# Side-chain changes in a nanobody against YALI0C09592p

The target is YALI0C09592p from Yarrowia lipolytica.

Target sequence: MKFSLITTTLVLLTVGSALPAPADNAPYACHKTCGEMILDSRKCASGNSWNRDCLCDPGTPFFDALDPCLQCGAALWNDYGSYLEPPLAFCGFPTKPY

Starting nanobody, numbered sequentially rather than by an antibody scheme: QVQLVESGGGLVQAGGSLRLSCAASGFTVSDYVMWWYRQAPGKEREWVAAIDKSGGRTWYADSVKGRFTISRDNAKNTVYLQMNSLKPEDTAVYYCNVFITDGGGTGTDYWGQGTQVTVSA

The two are predicted to dock like this:
């Protein structure tokens, strides 16, 4: 999502404004949080799946990143979704950003 | 022998409330993370709520935060899910779950048979 600034200066009486910020508008914190969530899921890999208590239990890094990542990850999902959806589904967690 | 038995489901109008129970045997509920999941027809099972070991910290899926409350009664070895402000999208079979490790990094998920919750518009 990507919004342009809105300035309250009267010099913008022309209708030329509007766009959102650069194409990657997600805060860098969101990129970091969702990216670390991917890496945390890989630490719990077990064969072709995951170790359930390593990945899914409350207090694990993956679980703790759930809300922070999904609350802001919509703009990132084209890049991050394919890596996060499988471990999210394994835990029965939401597989899409809020 | 580990066993989980859910009860308390039923038909309720939107805006109503239900309290689900999960009676556990073969283990002590306060020694493990206890979970509620639900599965609507044609959908994958999804997490609803969790309650931690002895400290009793609780966690909720975003879709139910503020409406559902997980709790337990250690004397009865029972976990509860209080569901308020129910919506048609809460219609599902609700399952209680525990994962019990065997030592050595593996373990077994135990599930109850589920209790049906149906919320009419």
């Amino acid at each position: 999502m990507k919004f342009s600034l809105i300035t309250t200066t009267l010099v913008l009486l022309t209708v030329g404004s509007a766009l959102p910020a650069p194409a990657d508008n997600a805060p860098y914190a969101c990129h970091k949080t969702c990216g670390e969530m991917i890496l945390d899921s890989r630490k719990c890999a077990s064969g072709n799946s995951w170790n359930r208590d390593c990945l899914c239990d409350p207090g694990t890094p993956f679980f703790d990143a759930l809300d922070p990542c999904l609350q802001c990850g919509a703009a990132l999902w084209n890049d991050y979704g394919s890596y996060l959806e499988p471990p999210l589904a394994f835990c029965g967690f939401p597989t899409k950003p809020y | 022998q580990v066993q989980l038995v859910e009860s308390g489901g039923g038909l309720v109008q939107a805006g109503g409330s239900l309290r689900l129970s999960c009676a556990a045997s073969g283990f002590t509920v306060s020694d493990y993370v206890m979970w509620w999941y639900r599965q609507a027809p044609g959908k994958e099972r999804e997490w609803v709520a969790a309650i931690d070991k002895s400290g009793g910290r609780t966690w909720y899926a975003d879709s139910v935060k503020g409406r559902f409350t997980i709790s337990r009664d250690n004397a009865k070895n029972t976990v509860y899910l209080q569901m308020n402000s129910l919506k048609p999208e809460d219609t599902a079979v609700y399952y209680c779950n525990v994962f019990i490790t065997d030592g050595g990094g593996t373990g077994t998920d135990y599930w109850g048979q589920g209790t049906q919750v149906t919320v009419s518009a």

All structures and binding effects are computed, and none has been tested by experiment.

## CDR3 and the neighboring CDR1 and CDR2 surface

The first mutant, F99->S + D109->K in the binder's CDR3, comes out behind the starting design in the prediction. F99 originally lies against target R52 and D53, while D109 forms a salt bridge with R52. The mutant has no reliable pose, plausibly because it loses the ring and brings a positive charge toward the arginine.

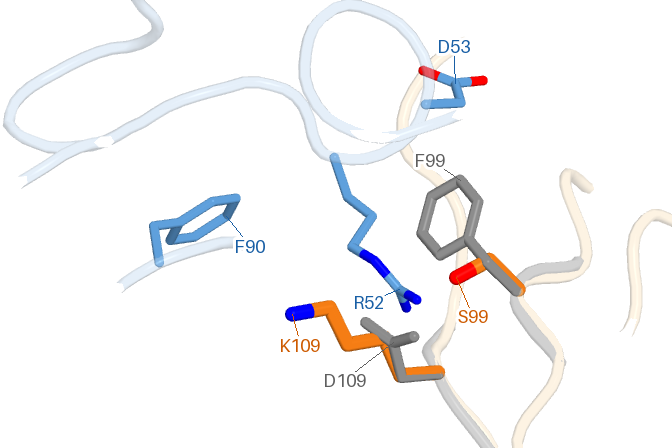
F99->S + D109->K is overlaid on the earlier pose near target R52, D53 and F90, with old side chains gray, new ones orange and target residues blue. Here and below, any dashes link polar atoms that lie close in one sampled model; the description keeps to bonds found in a majority of the models.

With N97->P + F99->V, computed binding goes down. Binder N97 hydrogen-bonds to target R52, which a proline side chain cannot do, and valine offers less surface than phenylalanine. Either loss could explain why the mutant's placement is uncertain.

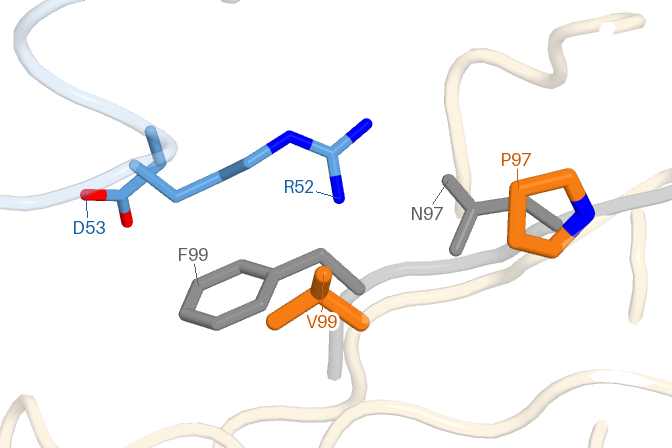
N97->P + F99->V is overlaid near target R52 and D53.

W35->Y + N97->G also falls behind in the prediction. In CDR1, W35 covers target C56, D57, P58 and F93. No clear pose emerges with the smaller ring, although glycine's removal of the side-chain hydrogen bond to target R52 may matter as much.

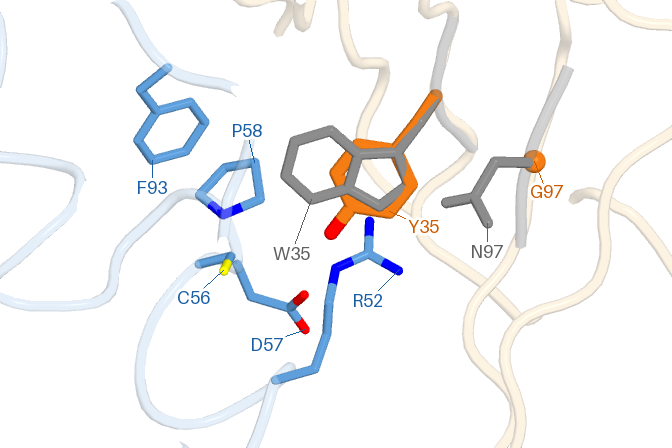
W35->Y + N97->G is overlaid near target R52, C56, D57, P58 and F93.

The single change D109->M lowers computed binding. Uncharged methionine cannot reproduce the salt bridge to target R52, and the complex becomes poorly defined, suggesting that this charge pair helps anchor CDR3.

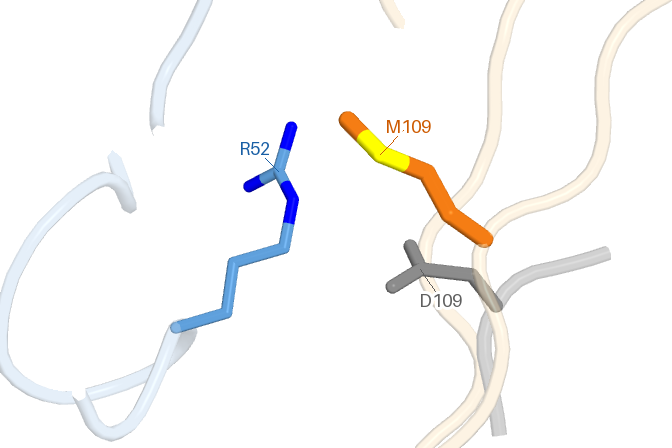
D109->M is shown with target R52.

The prediction puts F99->E + G105->L behind the running best. Binder G105 only grazes target N51, whereas glutamate at 99 would replace ring packing with a negative charge near target D53. Repulsion is possible, but the pose is unresolved and the two effects cannot be separated.

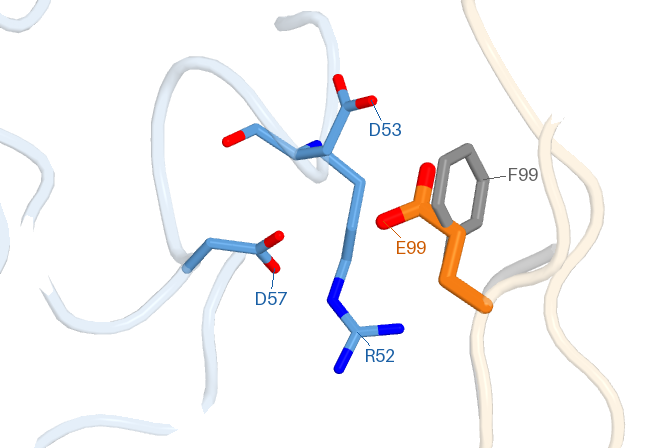
F99->E is overlaid near target R52, D53 and D57.

For V33->L + W59->L, computed binding drops. V33 in CDR1 touches target P58, and W59 in CDR2 rests on P58 and F63. The leucines keep both sites hydrophobic yet yield no dependable pose, so shape may matter here.

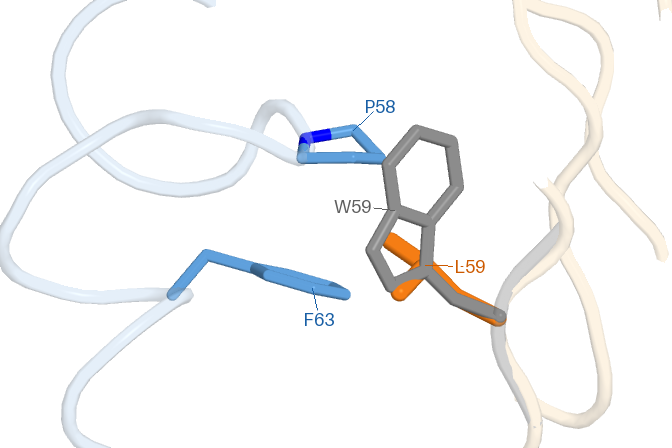
W59->L is overlaid near target P58 and F63.

V33->S + D109->Y comes out behind in the prediction, leaving the starting design as the running best. Serine offers target P58 less nonpolar surface, and tyrosine lacks the charge that pairs with target R52. The binder's placement is unclear, as it is when D109 alone is replaced.

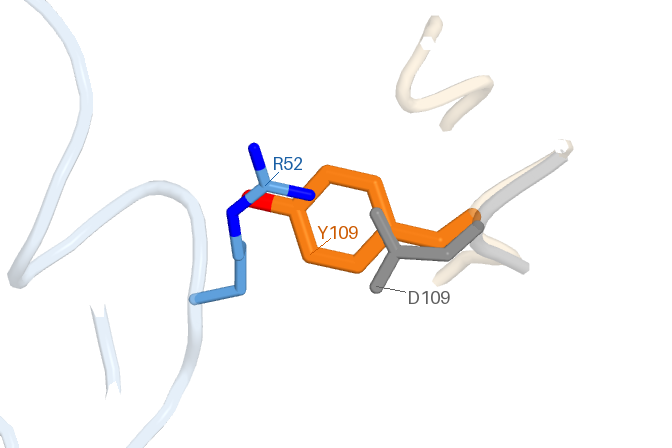
D109->Y is overlaid near target R52.

## CDR2 beside target P58 and F63

With W59->R, computed binding goes up sharply, and this mutant becomes the running best. Arginine lies against target P58 and F63, just as tryptophan does. Its long chain and flat, charged tip can combine packing with polar interactions, but the unchanged contacts do not explain the gain.

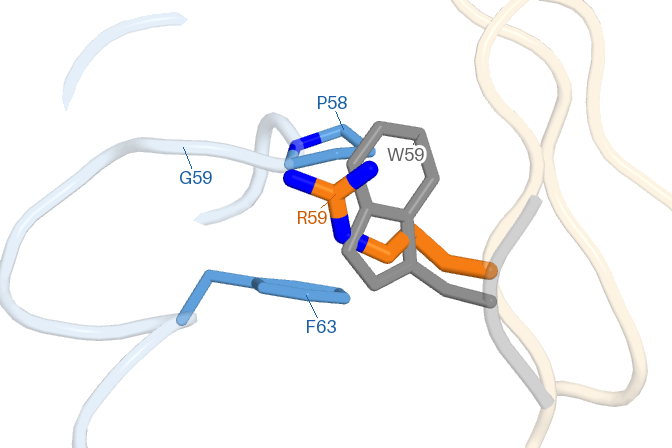
W59->R is shown with target P58, G59 and F63.

R59->K lands far behind in the prediction, so R59 stays. Lysine still contacts target P58 and F63 and keeps the positive charge. Charge alone therefore seems insufficient, and the shape or hydrogen bonding of arginine's guanidinium group may be what counts.

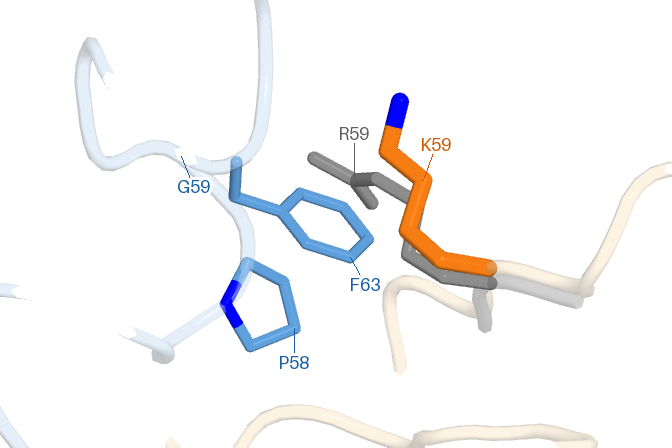
R59->K is shown with target P58, G59 and F63.

## The loops around target D53 and P58

T101->R comes out ahead in the prediction and is carried forward with R59. Threonine at this CDR3 position scarcely reaches target D53, while the longer, positive arginine forms a salt bridge with it. That new pairing probably accounts for the gain.

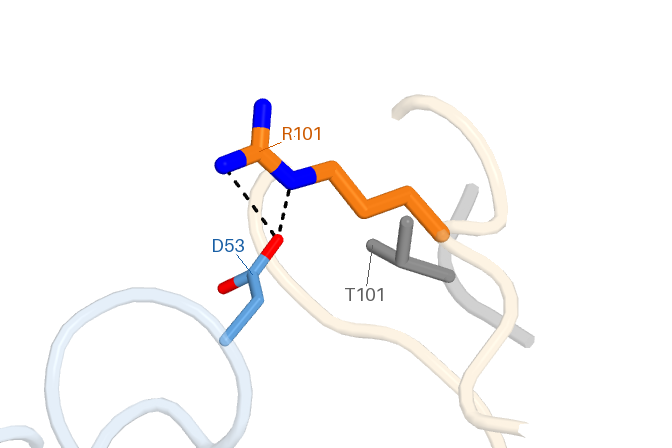
T101->R is shown with target D53.

Computed binding falls steeply with D52->N + F99->L. Binder D52, in CDR2, has only marginal contact with target P58, and F99 sits against target R52 and D53. Leucine may substitute poorly for a flat ring, but the lost charge could also contribute to the unsettled pose.

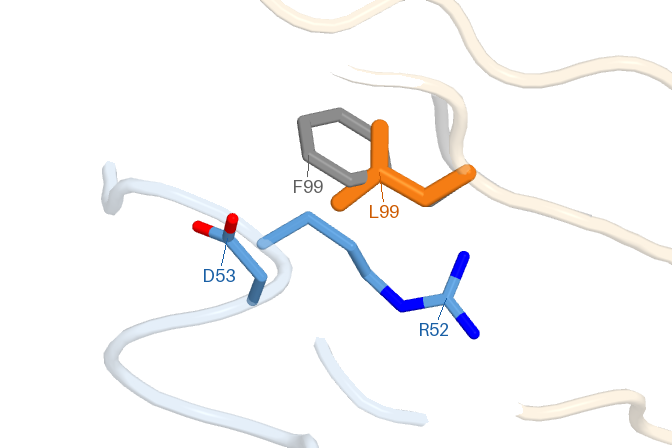
F99->L is overlaid near target R52 and D53.

D31->N leaves computed binding about level and is not kept. Neither side chain at this CDR1 position makes lasting contact with the target, which fits the lack of effect.

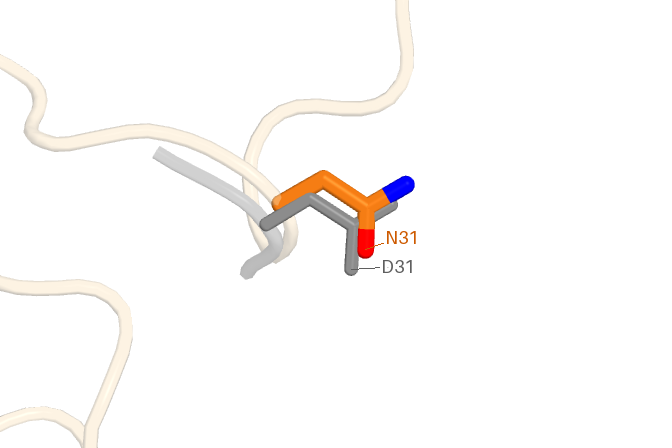
D31->N is shown with no target residue close enough to draw.

F99->R + G105->N finishes far behind in the prediction, without a well-defined complex. Arginine would put a positive charge where the ring meets target R52, perhaps outweighing any attraction to target D53. Replacing the flexible glycine near target N51 could also disturb CDR3.

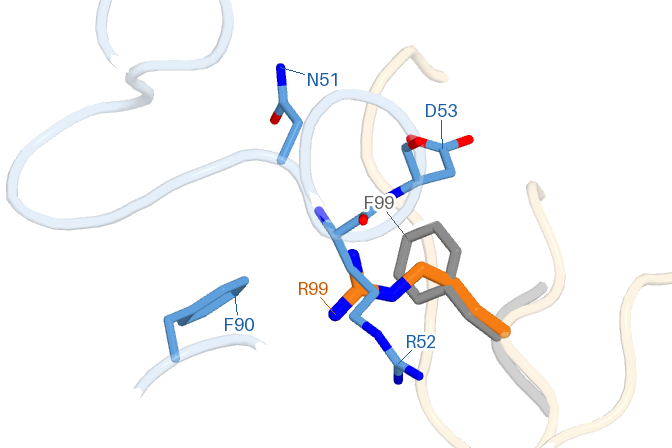
F99->R is overlaid near target N51, R52, D53 and F90.

With D31->N + D52->E, computed binding goes up, and both changes join the running best. Binder N31 still has no stable target contact, but E52, one methylene longer than aspartate, now settles against target P58. Because D31->N alone makes little difference, this extra reach is the likely cause.

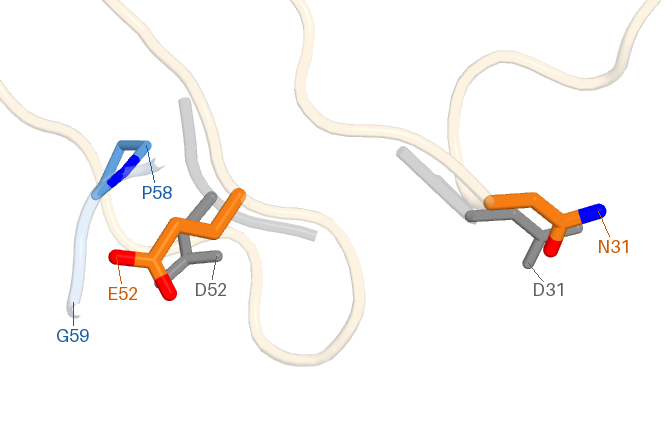
D31->N + D52->E is shown with target P58 and G59.

## CDR3 and CDR2 contacts from target R52 to D64

N97->R sends computed binding far down. A compact hydrogen-bond partner for target R52 gives way to a long side chain with the same charge as R52. Crowding or repulsion could explain the absence of a reliable pose.

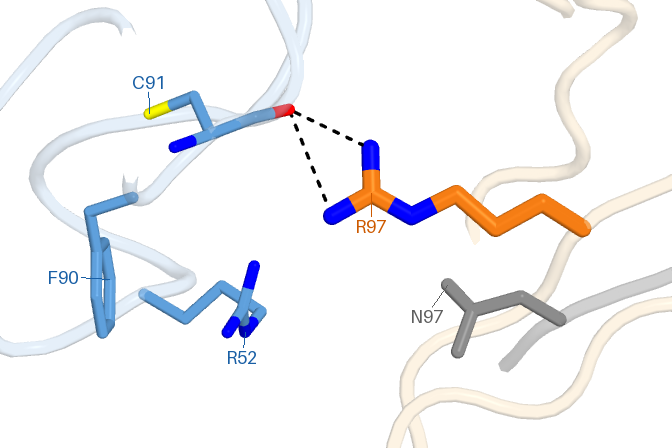
N97->R is shown with target R52, F90 and C91.

The prediction places E52->D + F99->L far behind. This mutant shortens the side chain reaching target P58 and removes the ring against target R52 and D53, leaving the pose uncertain. Earlier designs dock with aspartate at binder position 52, which casts suspicion on leucine, though F99->L is never tested alone.

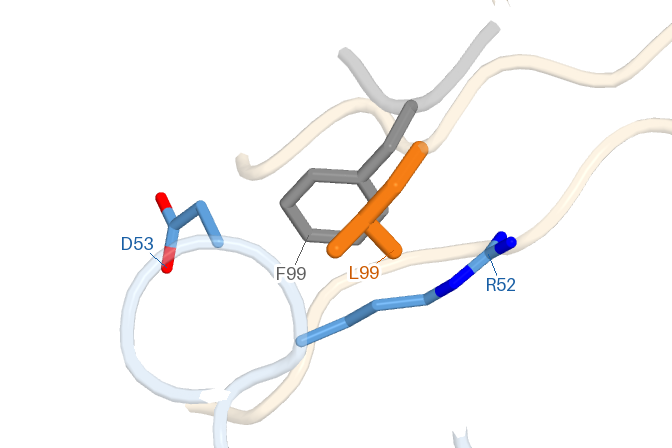
F99->L is shown with target R52 and D53.

For R59->S + R101->Y, computed binding drops sharply. In the running best, binder R59 now shows a salt bridge to target D64 alongside its contacts with P58 and F63, and R101 pairs with target D53. Neither replacement can form a salt bridge, a plausible reason why no clear binding mode remains.

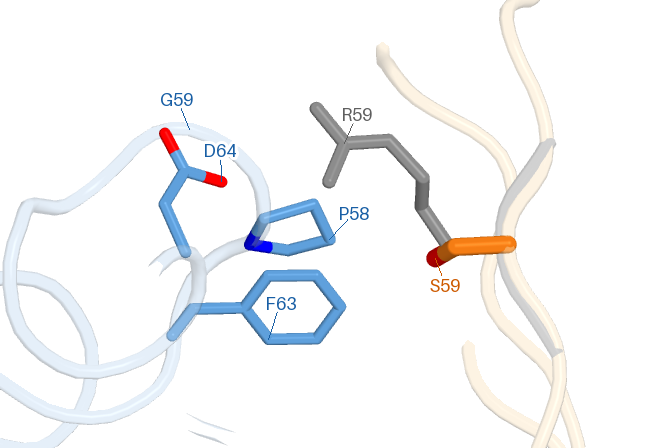
R59->S is overlaid near target P58, G59, F63 and D64.

E52->Y comes out far behind in the prediction. Glutamate fits against target P58, whereas the tyrosine mutant cannot be placed with confidence. Since the shorter aspartate also trails glutamate, the site may need reach without the bulk of a ring.

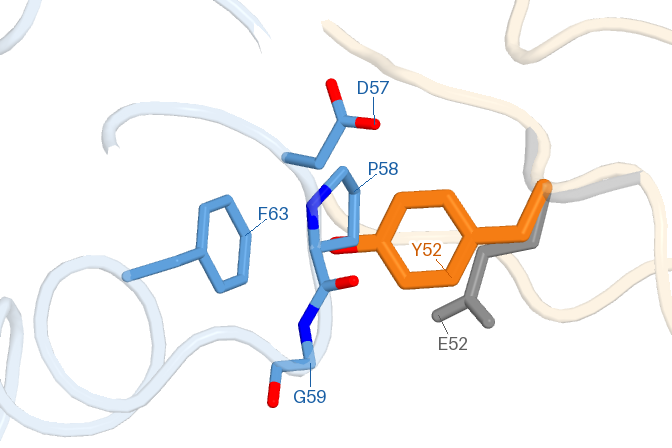
E52->Y is overlaid near target D57, P58, G59 and F63.

F99->G + R101->I brings a large fall in computed binding. Glycine has no side chain to lay against target R52 and D53, and isoleucine has no charge to pair with D53. Either or both may account for the poorly defined pose.

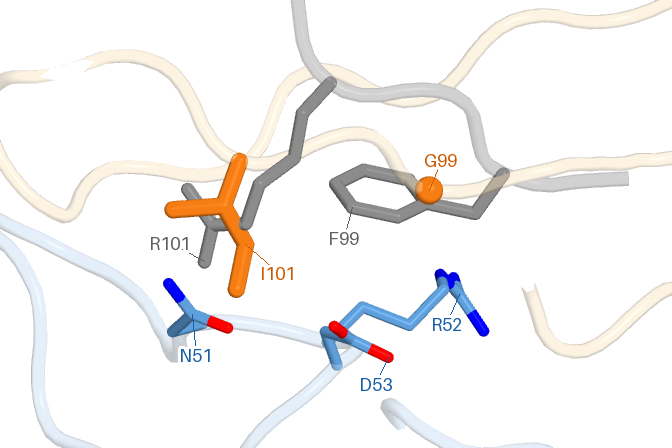
F99->G + R101->I is shown with target N51, R52 and D53.

## The whole interface

The overall best design carries D31->N + D52->E + W59->R + T101->R. It comes out far ahead of the start in the prediction, with a confidently modeled interface.

Final sequence: QVQLVESGGGLVQAGGSLRLSCAASGFTVSNYVMWWYRQAPGKEREWVAAIEKSGGRTRYADSVKGRFTISRDNAKNTVYLQMNSLKPEDTAVYYCNVFIRDGGGTGTDYWGQGTQVTVSA

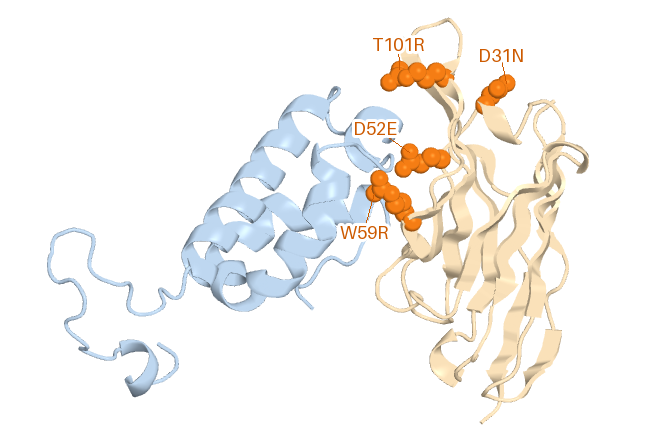
The final complex shows the target in pale blue and the binder in pale orange, with changed side chains as orange spheres.

Around target R52 and D53, the predictions favor a CDR3 with a small hydrogen-bonding side chain at 97, an aromatic ring at 99, arginine at 101 and an acid at 109. Around target P58, they favor binder V33 and W35 for packing, glutamate at 52 for reach, and arginine at 59, which also meets target F63 and D64. Support for V33, W35 and F99 comes only from their contacts and from paired changes.

The modeled interface also uses framework residues that are never varied. Binder Y37 hydrogen-bonds to target R52 and the C91 backbone, while W47 lies against target F63 and F93 and shares a backbone hydrogen bond with G92. Binder K65 pairs with target D67, and binder D62 touches target Y98 while sitting near the like charge of D67.

The predictions disfavor removing the acid at binder position 109, placing positive charges next to target R52, and giving up the ring at 99. In CDR2, they argue against tyrosine at 52 and against treating lysine as a substitute for arginine at 59.